Engineer: How does an antibody grip a surface where acidic side chains, hydrophobic patches and exposed backbone lie side by side? That is the problem posed by this site on a YgiT-type zinc finger domain-containing protein from unclassified Bacteroidota.

The target sequence is: MNGPTTSRNDADSSAACPYCPVGTLKPGTTTEVYERGGVTLVVKDIPAEVCWACGEAVTTEETVGRLEEMIAETERGGMGTGVRHFEPTTSASPAAA

The starting heavy and light variable domains, each numbered sequentially, are: VH: EVQLVESGGGLVQPGGSLRLSCAASGFISSYDVIHWVRQAPGKGLEWVASIYRKDGSTSYADSVKGRFTISADTSKNTAYLQMNSLRAEDTAVYYCARSNRLSERGLYFPYWGQGTLVTVSS VL: DIQMTQSPSSLSASVGDRVTITCRASQSIGNNLAWYQQKPGKAPKLLIYSASRLYSGVPSRFSGSRSGTDFTLTISSLQPEDFATYYCQQVTGYTSTFGQGTKVEIK

The two are predicted to dock like this:
Amino acid sequence: MNGPTTSRNDADSSAACPYCPVGTLKPGTTTEVYERGGVTLVVKDIPAEVCWACGEAVTTEETVGRLEEMIAETERGGMGTGVRHFEPTTSASPAAA
Amino acid sequence: EVQLVESGGGLVQPGGSLRLSCAASGFISSYDVIHWVRQAPGKGLEWVASIYRKDGSTSYADSVKGRFTISADTSKNTAYLQMNSLRAEDTAVYYCARSNRLSERGLYFPYWGQGTLVTVSS
Amino acid sequence: DIQMTQSPSSLSASVGDRVTITCRASQSIGNNLAWYQQKPGKAPKLLIYSASRLYSGVPSRFSGSRSGTDFTLTISSLQPEDFATYYCQQVTGYTSTFGQGTKVEIK
Repeated sequence: MNGPTTSRNDADSSAACPYCPVGTLKPGTTTEVYERGGVTLVVKDIPAEVCWACGEAVTTEETVGRLEEMIAETERGGMGTGVRHFEPTTSASPAAA
Repeated sequence: EVQLVESGGGLVQPGGSLRLSCAASGFISSYDVIHWVRQAPGKGLEWVASIYRKDGSTSYADSVKGRFTISADTSKNTAYLQMNSLRAEDTAVYYCARSNRLSERGLYFPYWGQGTLVTVSS
Repeated sequence: DIQMTQSPSSLSASVGDRVTITCRASQSIGNNLAWYQQKPGKAPKLLIYSASRLYSGVPSRFSGSRSGTDFTLTISSLQPEDFATYYCQQVTGYTSTFGQGTKVEIK
């Protein structure tokens, strides 16, 4: 399934980690845990840039917006504690008008 | 909507102590960081302390190290700033702010409370 | 320690003017810089993050740029609601530093 992953541009691979003095950010994934009252929601496989030295992750505003949508969908569905995998919006939506 | 409400400010004598609270509404993320930023009357903003919710790690400005302690109680959605050995130069409005390390804006503070005034004078 | 030198400390301008505020970092900070607006008696509001990215809900007349360790906030056409104090902020690792502020006053 996965052929060779296209590497980031060399300029992108030199991005300094915002959280530690030595690392740089590289493409990867991360997990975020959300809590409110007795409900815990875990979202796995979030696209992110991950520091090779300290392991912290950073993602885009677009990905954060999608996470907020996924959390809201989960709340509307009445689901309690659960685990989801990150789902981008673009590939599954035929335009309805 | 994220809301932050500070409380616990007041008048205190030099050498005294005061505990500030920052109550947060809404979901708490494992990547959330709570910050205290102060502003002396007529002066600029000064970062004071931060606590990372995920592992409880803390950081402090040199001006407050050894005197102030930041902590959090996840069961109450509340962070605290314990201020000991207060000095006149600690007089300021103290704001709490919230960031999320996962976001690309996560170094920066999109959410702020209204501030609480601490006055240190004899 | 990283110092942020913000200039000018104050300026007077008219509605419609182009306004430029600068911050210089004492050492390289990459794009790790934000701009905030603060009105009297209110908490700061985030305008720009990562040197040049506009925060959600902020009018497009605000923009940020970087050249080396010099950072600029530009208001392309000043509006009445833009009279406020502006702060830059750097964050490095586990600490943060604000510039001393620039007060923008009506002429």

Analyst: All structures and binding effects here come from computation, not measurement. Heavy CDR-H1 lies along the target strand from Glu32 to Arg36, while CDR-H3 reaches target Tyr19, Glu56, Thr59 and Glu61. Each variant is compared with the template, the best design so far.

Engineer: Would the antibody bind better or worse after heavy L102I/S103N?

Analyst: Worse, by prediction. Heavy Leu102 packs on target Ala57 and Thr59 and pairs backbones with Thr59, while heavy Ser103 hydrogen-bonds to target Glu61. Earlier branching or a longer polar group may disturb that fit, but the variant's pose is uncertain and neither edit is isolated.

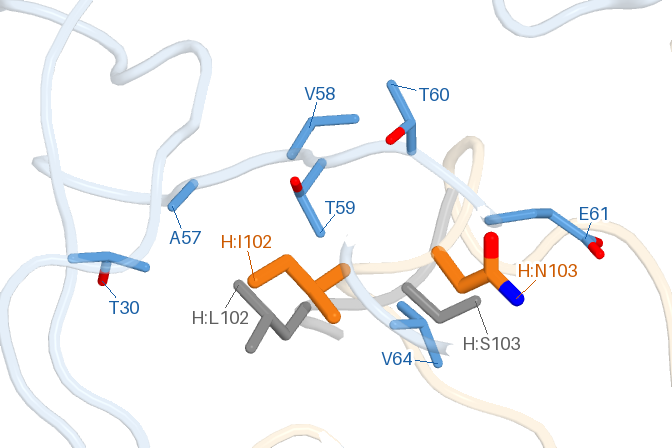
Heavy L102I/S103N near target Ala57, Thr59 and Glu61, with old side chains gray, new ones orange and target residues blue. Only one of the repeated predictions is pictured each time, with dashes for its possible hydrogen bonds; only those that persist from model to model count as bonds in the text.

Engineer: Does heavy S30R make a better or a worse binder?

Analyst: A far worse one, in the prediction. Heavy Ser30 rests against target Val33, bonding to its backbone through both main chain and hydroxyl. Arginine lacks that short hydroxyl, which may matter in this template, though no reliable pose emerges to show it.

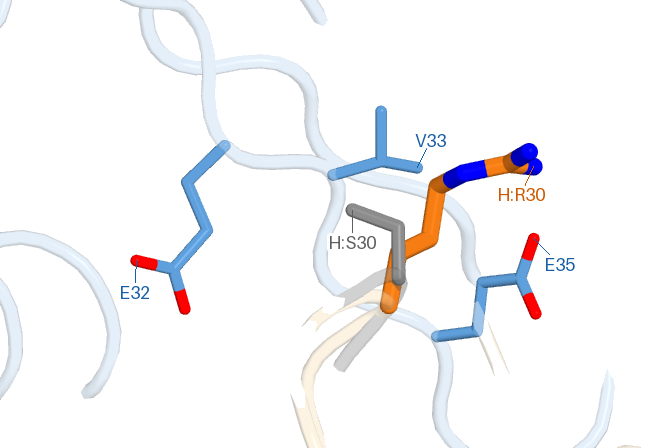
Heavy S30R near target Glu32, Val33 and Glu35.

Engineer: Does heavy G26E cost us any binding?

Analyst: Yes, a large loss is predicted. Heavy Gly26 only grazes target Glu35 and Arg36, and the variant has no dependable placement. Perhaps the loop needs glycine's backbone freedom.

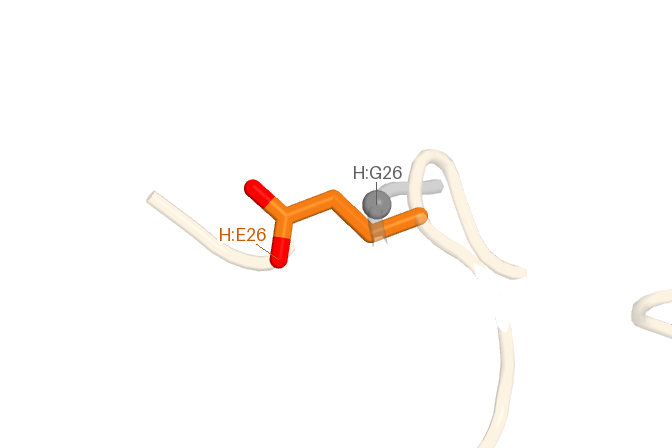
Heavy G26E laid onto the template's pose, with no target residue close enough to draw.

Engineer: Better or worse after light G93D?

Analyst: Neither; predicted binding is similar. Light Gly93 skims target Pro18 and Tyr19, whereas the aspartate packs against Tyr19. That contact brings no evident benefit, so the template keeps glycine.

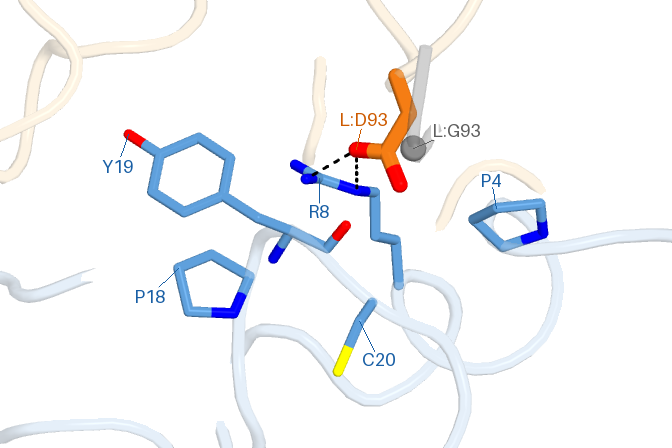
Light G93D near target Pro18 and Tyr19.

Engineer: How would you assess heavy S30R/L102F?

Analyst: As a much worse binder, on prediction, with no trustworthy pose. A phenyl ring might crowd target Ala57 and Thr59, where heavy Leu102 fits. But S30R alone already does similar damage, so we cannot judge the phenylalanine.

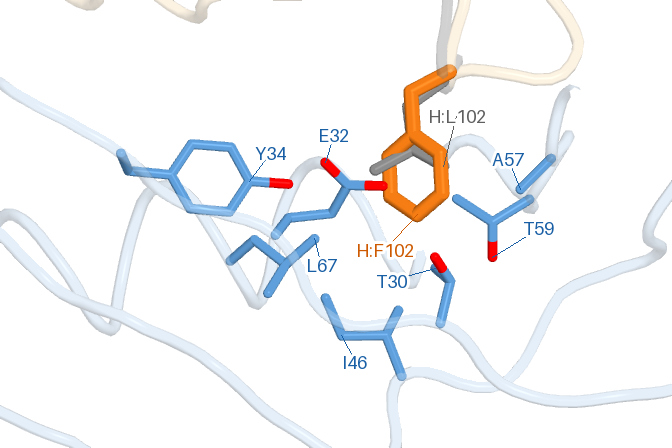
Heavy L102F near target Glu32, Ala57 and Thr59.

Engineer: Is there a cost to heavy R101K/L107V?

Analyst: Yes, predicted binding falls sharply. Heavy Arg101 forms a salt bridge with target Glu56, and both packs on and hydrogen-bonds to target Tyr19, which heavy Leu107 also touches. Both replacements are shorter and might fall short of their partners, but the new arrangement is unresolved.

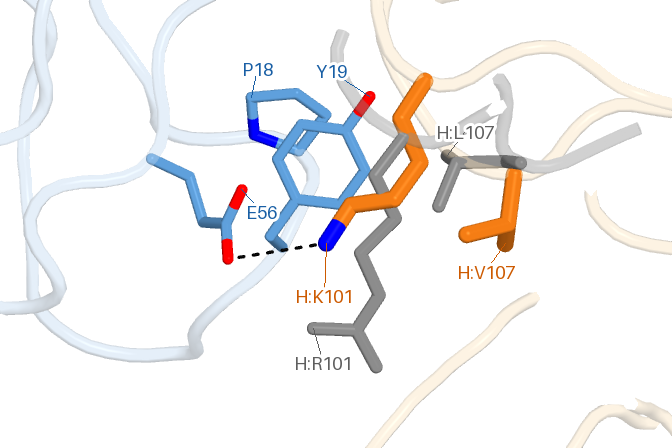
Heavy R101K/L107V near target Pro18, Tyr19 and Glu56.

Engineer: Would binding be better or worse with heavy F27L?

Analyst: Worse, the model suggests. Heavy Phe27 nestles between strand and helix, against target Tyr34, Glu35, Arg36, Leu41, Ile71 and Glu75. Leucine is hydrophobic too, but probably fills less of that space; its placement is uncertain.

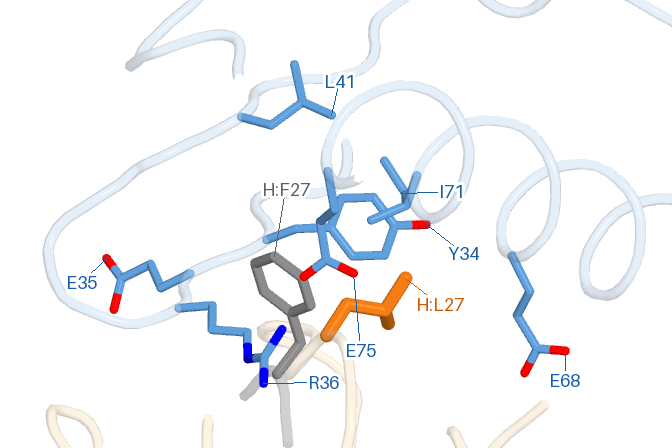
Heavy F27L among target Tyr34, Arg36, Leu41 and Ile71.

Engineer: What kind of binder does heavy Y52L give?

Analyst: A predicted weaker one. Heavy Tyr52 leans on target Glu56 and hydrogen-bonds to it. Leucine has no side-chain donor for a carboxylate, a plausible explanation, though there is no firm pose to check.

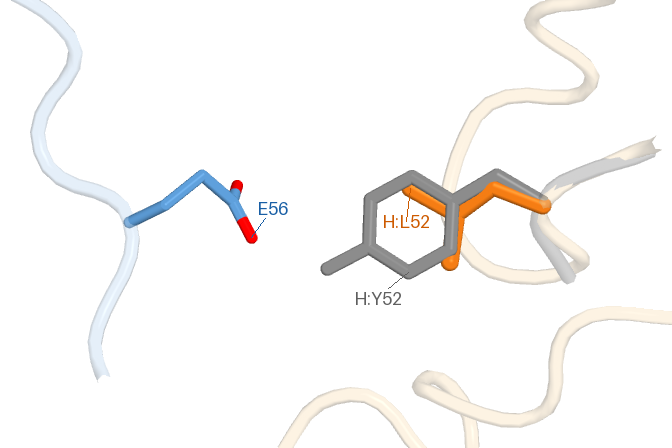
Heavy Y52L laid onto the template's pose, near target Glu56.

Engineer: Do we lose anything with heavy L107V alone?

Analyst: Yes, a great deal of predicted binding, and the pose becomes unreliable. Valine may be too short to reach target Tyr19 as leucine does. Since this edit is so damaging by itself, the earlier pairing tells us little about R101K.

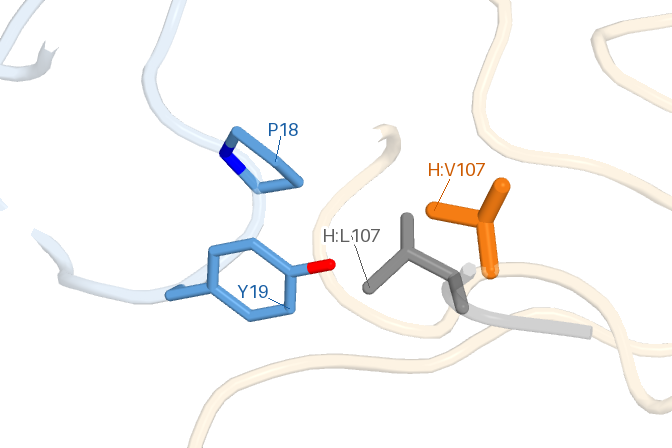
Heavy L107V laid onto the template's pose, near target Pro18 and Tyr19.

Engineer: Is light Y94F better or worse?

Analyst: Neither, as modelled. Light Tyr94 hydrogen-bonds to the backbone of target Tyr19, while phenylalanine, lacking the hydroxyl, only brushes that residue. The bond seems dispensable, but with nothing gained, tyrosine stays.

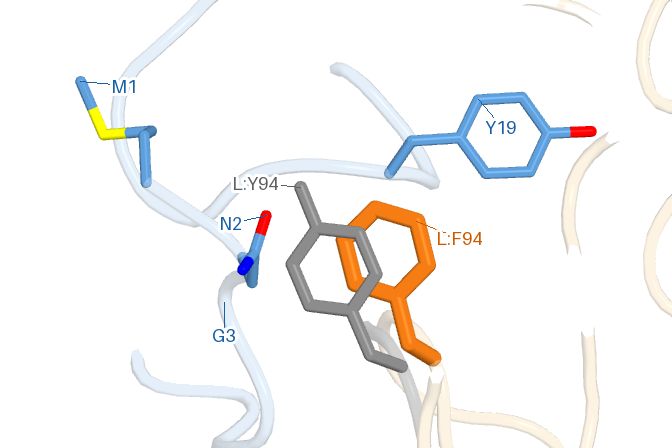
Light Y94F near target Tyr19 and the target's N-terminus.

Engineer: Could you assess heavy I28P?

Analyst: It makes a far worse binder in the prediction. Heavy Ile28 pairs its backbone with that of target Glu35. Proline has no amide hydrogen and restricts the chain, so it probably disrupts this pairing, although no convincing pose confirms that.

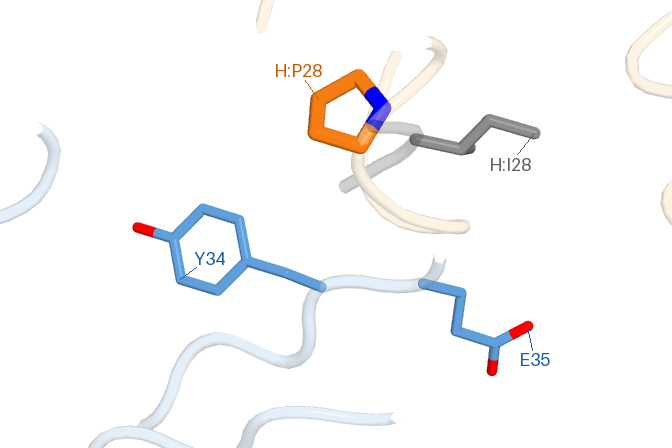
Heavy I28P laid onto the template's pose, near target Tyr34 and Glu35.

Engineer: Does heavy R105N/G106F cost binding?

Analyst: Yes, the computed loss is large. Heavy Arg105 packs on target Glu61 and forms a salt bridge with it, which neutral asparagine cannot do. Heavy Gly106 scarcely meets target Tyr19, and a ring there could strain the loop. Either edit might be responsible, and the pose is undetermined.

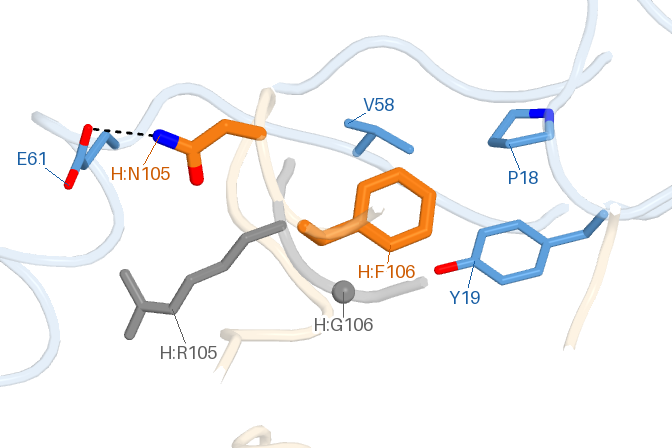
Heavy R105N/G106F near target Tyr19, Val58 and Glu61.

Engineer: Would the antibody bind better or worse after light N32D?

Analyst: Better, by prediction, so this becomes the template. Neither asparagine nor aspartate makes a lasting contact with the target, so the contacts do not explain the gain.

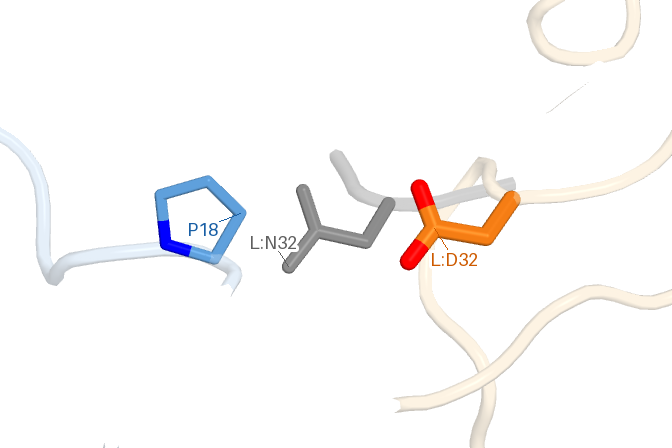
Light N32D with target Pro18.

Engineer: Does heavy Y31R make a better or a worse binder?

Analyst: A predicted better one, and it carries forward. Heavy Tyr31 hydrogen-bonds to target Thr30 and packs on Thr30 and Glu32. Arginine keeps the bond and the Glu32 packing, and adds a salt bridge to Glu32, the likely source of the gain. Heavy Leu102 now touches Glu32 and heavy Ser29 stops packing there. Heavy Ser30 retains only its backbone pairing with target Val33.

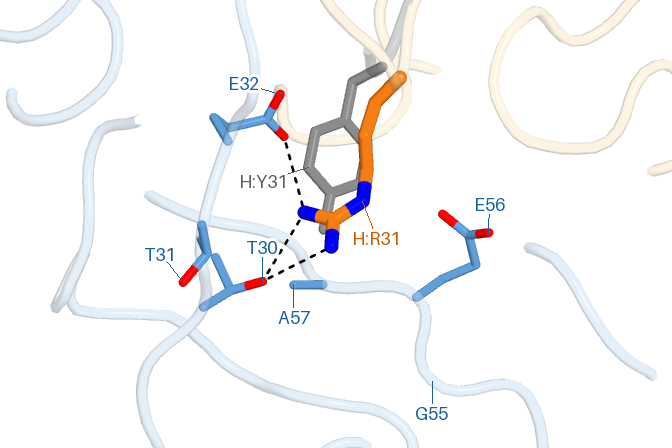
Heavy Y31R near target Thr30, Glu32 and Glu56.

Engineer: Is there a price for heavy G26S?

Analyst: Yes, predicted binding drops. Like glycine, serine hardly touches target Glu35 and Arg36, yet heavy Arg101 loses its salt bridge to target Glu56. With both serine and glutamate unfavorable here, I infer an indirect effect through loop shape.

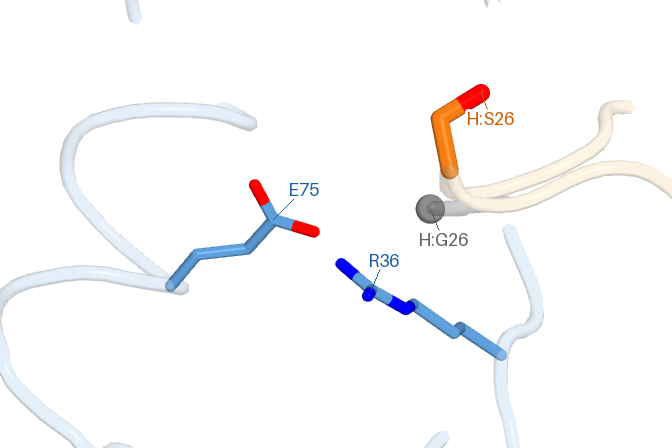
Heavy G26S near target Arg36 and Glu75.

Engineer: Better or worse after heavy S30R/L107K?

Analyst: Better, the prediction says, and both edits enter the template. Heavy Lys107 preserves leucine's packing on target Pro18 and Tyr19 and adds a hydrogen bond to the Pro18 backbone. Heavy Arg30 keeps the backbone pairing with target Val33 and packs against it. Heavy Arg31 gains a bond to the target Ala57 backbone, and heavy Lys54 a salt bridge to target Glu56. Hydrogen bonds from heavy Ser29 to target Glu32 and heavy Arg31 to target Thr30 disappear.

S30R may be tolerated now because the serine's hydroxyl bond was already gone, but neither edit can be credited separately.

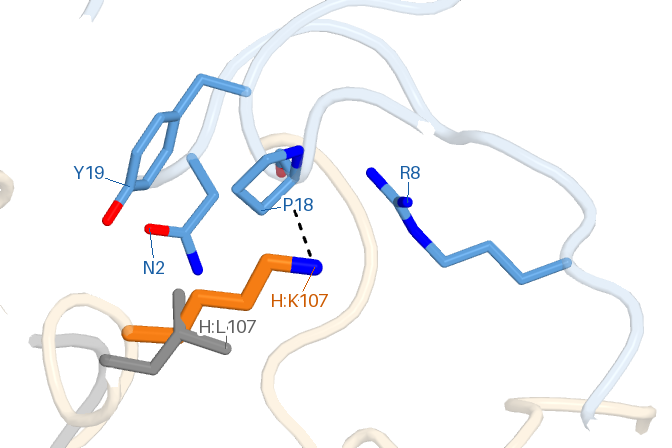
Heavy L107K near target Pro18 and Tyr19.

Engineer: Which design is best overall?

Analyst: The one combining light N32D with heavy S30R/Y31R/L107K. It has a confidently modelled interface and is predicted to bind far better than the start.

Its sequences are: VH: EVQLVESGGGLVQPGGSLRLSCAASGFISRRDVIHWVRQAPGKGLEWVASIYRKDGSTSYADSVKGRFTISADTSKNTAYLQMNSLRAEDTAVYYCARSNRLSERGKYFPYWGQGTLVTVSS VL: DIQMTQSPSSLSASVGDRVTITCRASQSIGNDLAWYQQKPGKAPKLLIYSASRLYSGVPSRFSGSRSGTDFTLTISSLQPEDFATYYCQQVTGYTSTFGQGTKVEIK

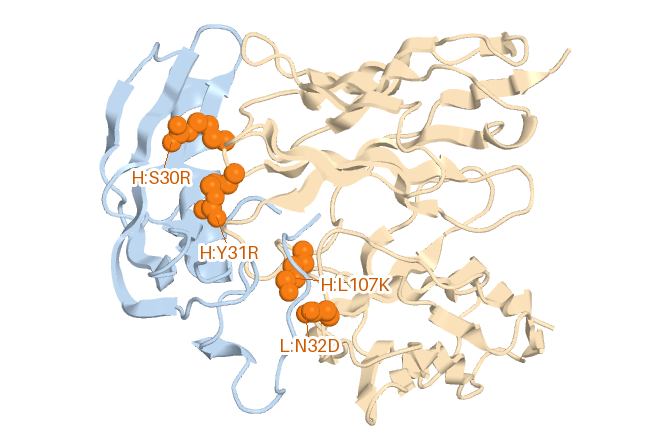
The final complex, with the target pale blue, the binder pale orange and side chains that differ from the start as orange spheres.

Engineer: So what does this target want from a binder?

Analyst: The predictions favor backbone pairing from heavy 28, 30 and 102 to target Glu35, Val33 and Thr59, with an aromatic ring at heavy 27 between strand and helix. They favor positive or hydrogen-bonding partners for the target's glutamates: heavy Arg31 for Glu32, heavy Tyr52, Lys54 and Arg101 for Glu56, and heavy Ser103 and Arg105 for Glu61, though only positions 31 and 52 are tested singly. Heavy 107 appears to need a side chain long enough to lie against target Pro18 and Tyr19. Light Asp32 is favored for unexplained reasons, while light 93 and 94 tolerate the edits tried.

The predictions argue against replacing heavy Gly26, putting proline at heavy 28, or shrinking heavy 27, 52 or 107. Arginine at heavy 30 fares well only alongside the other retained edits.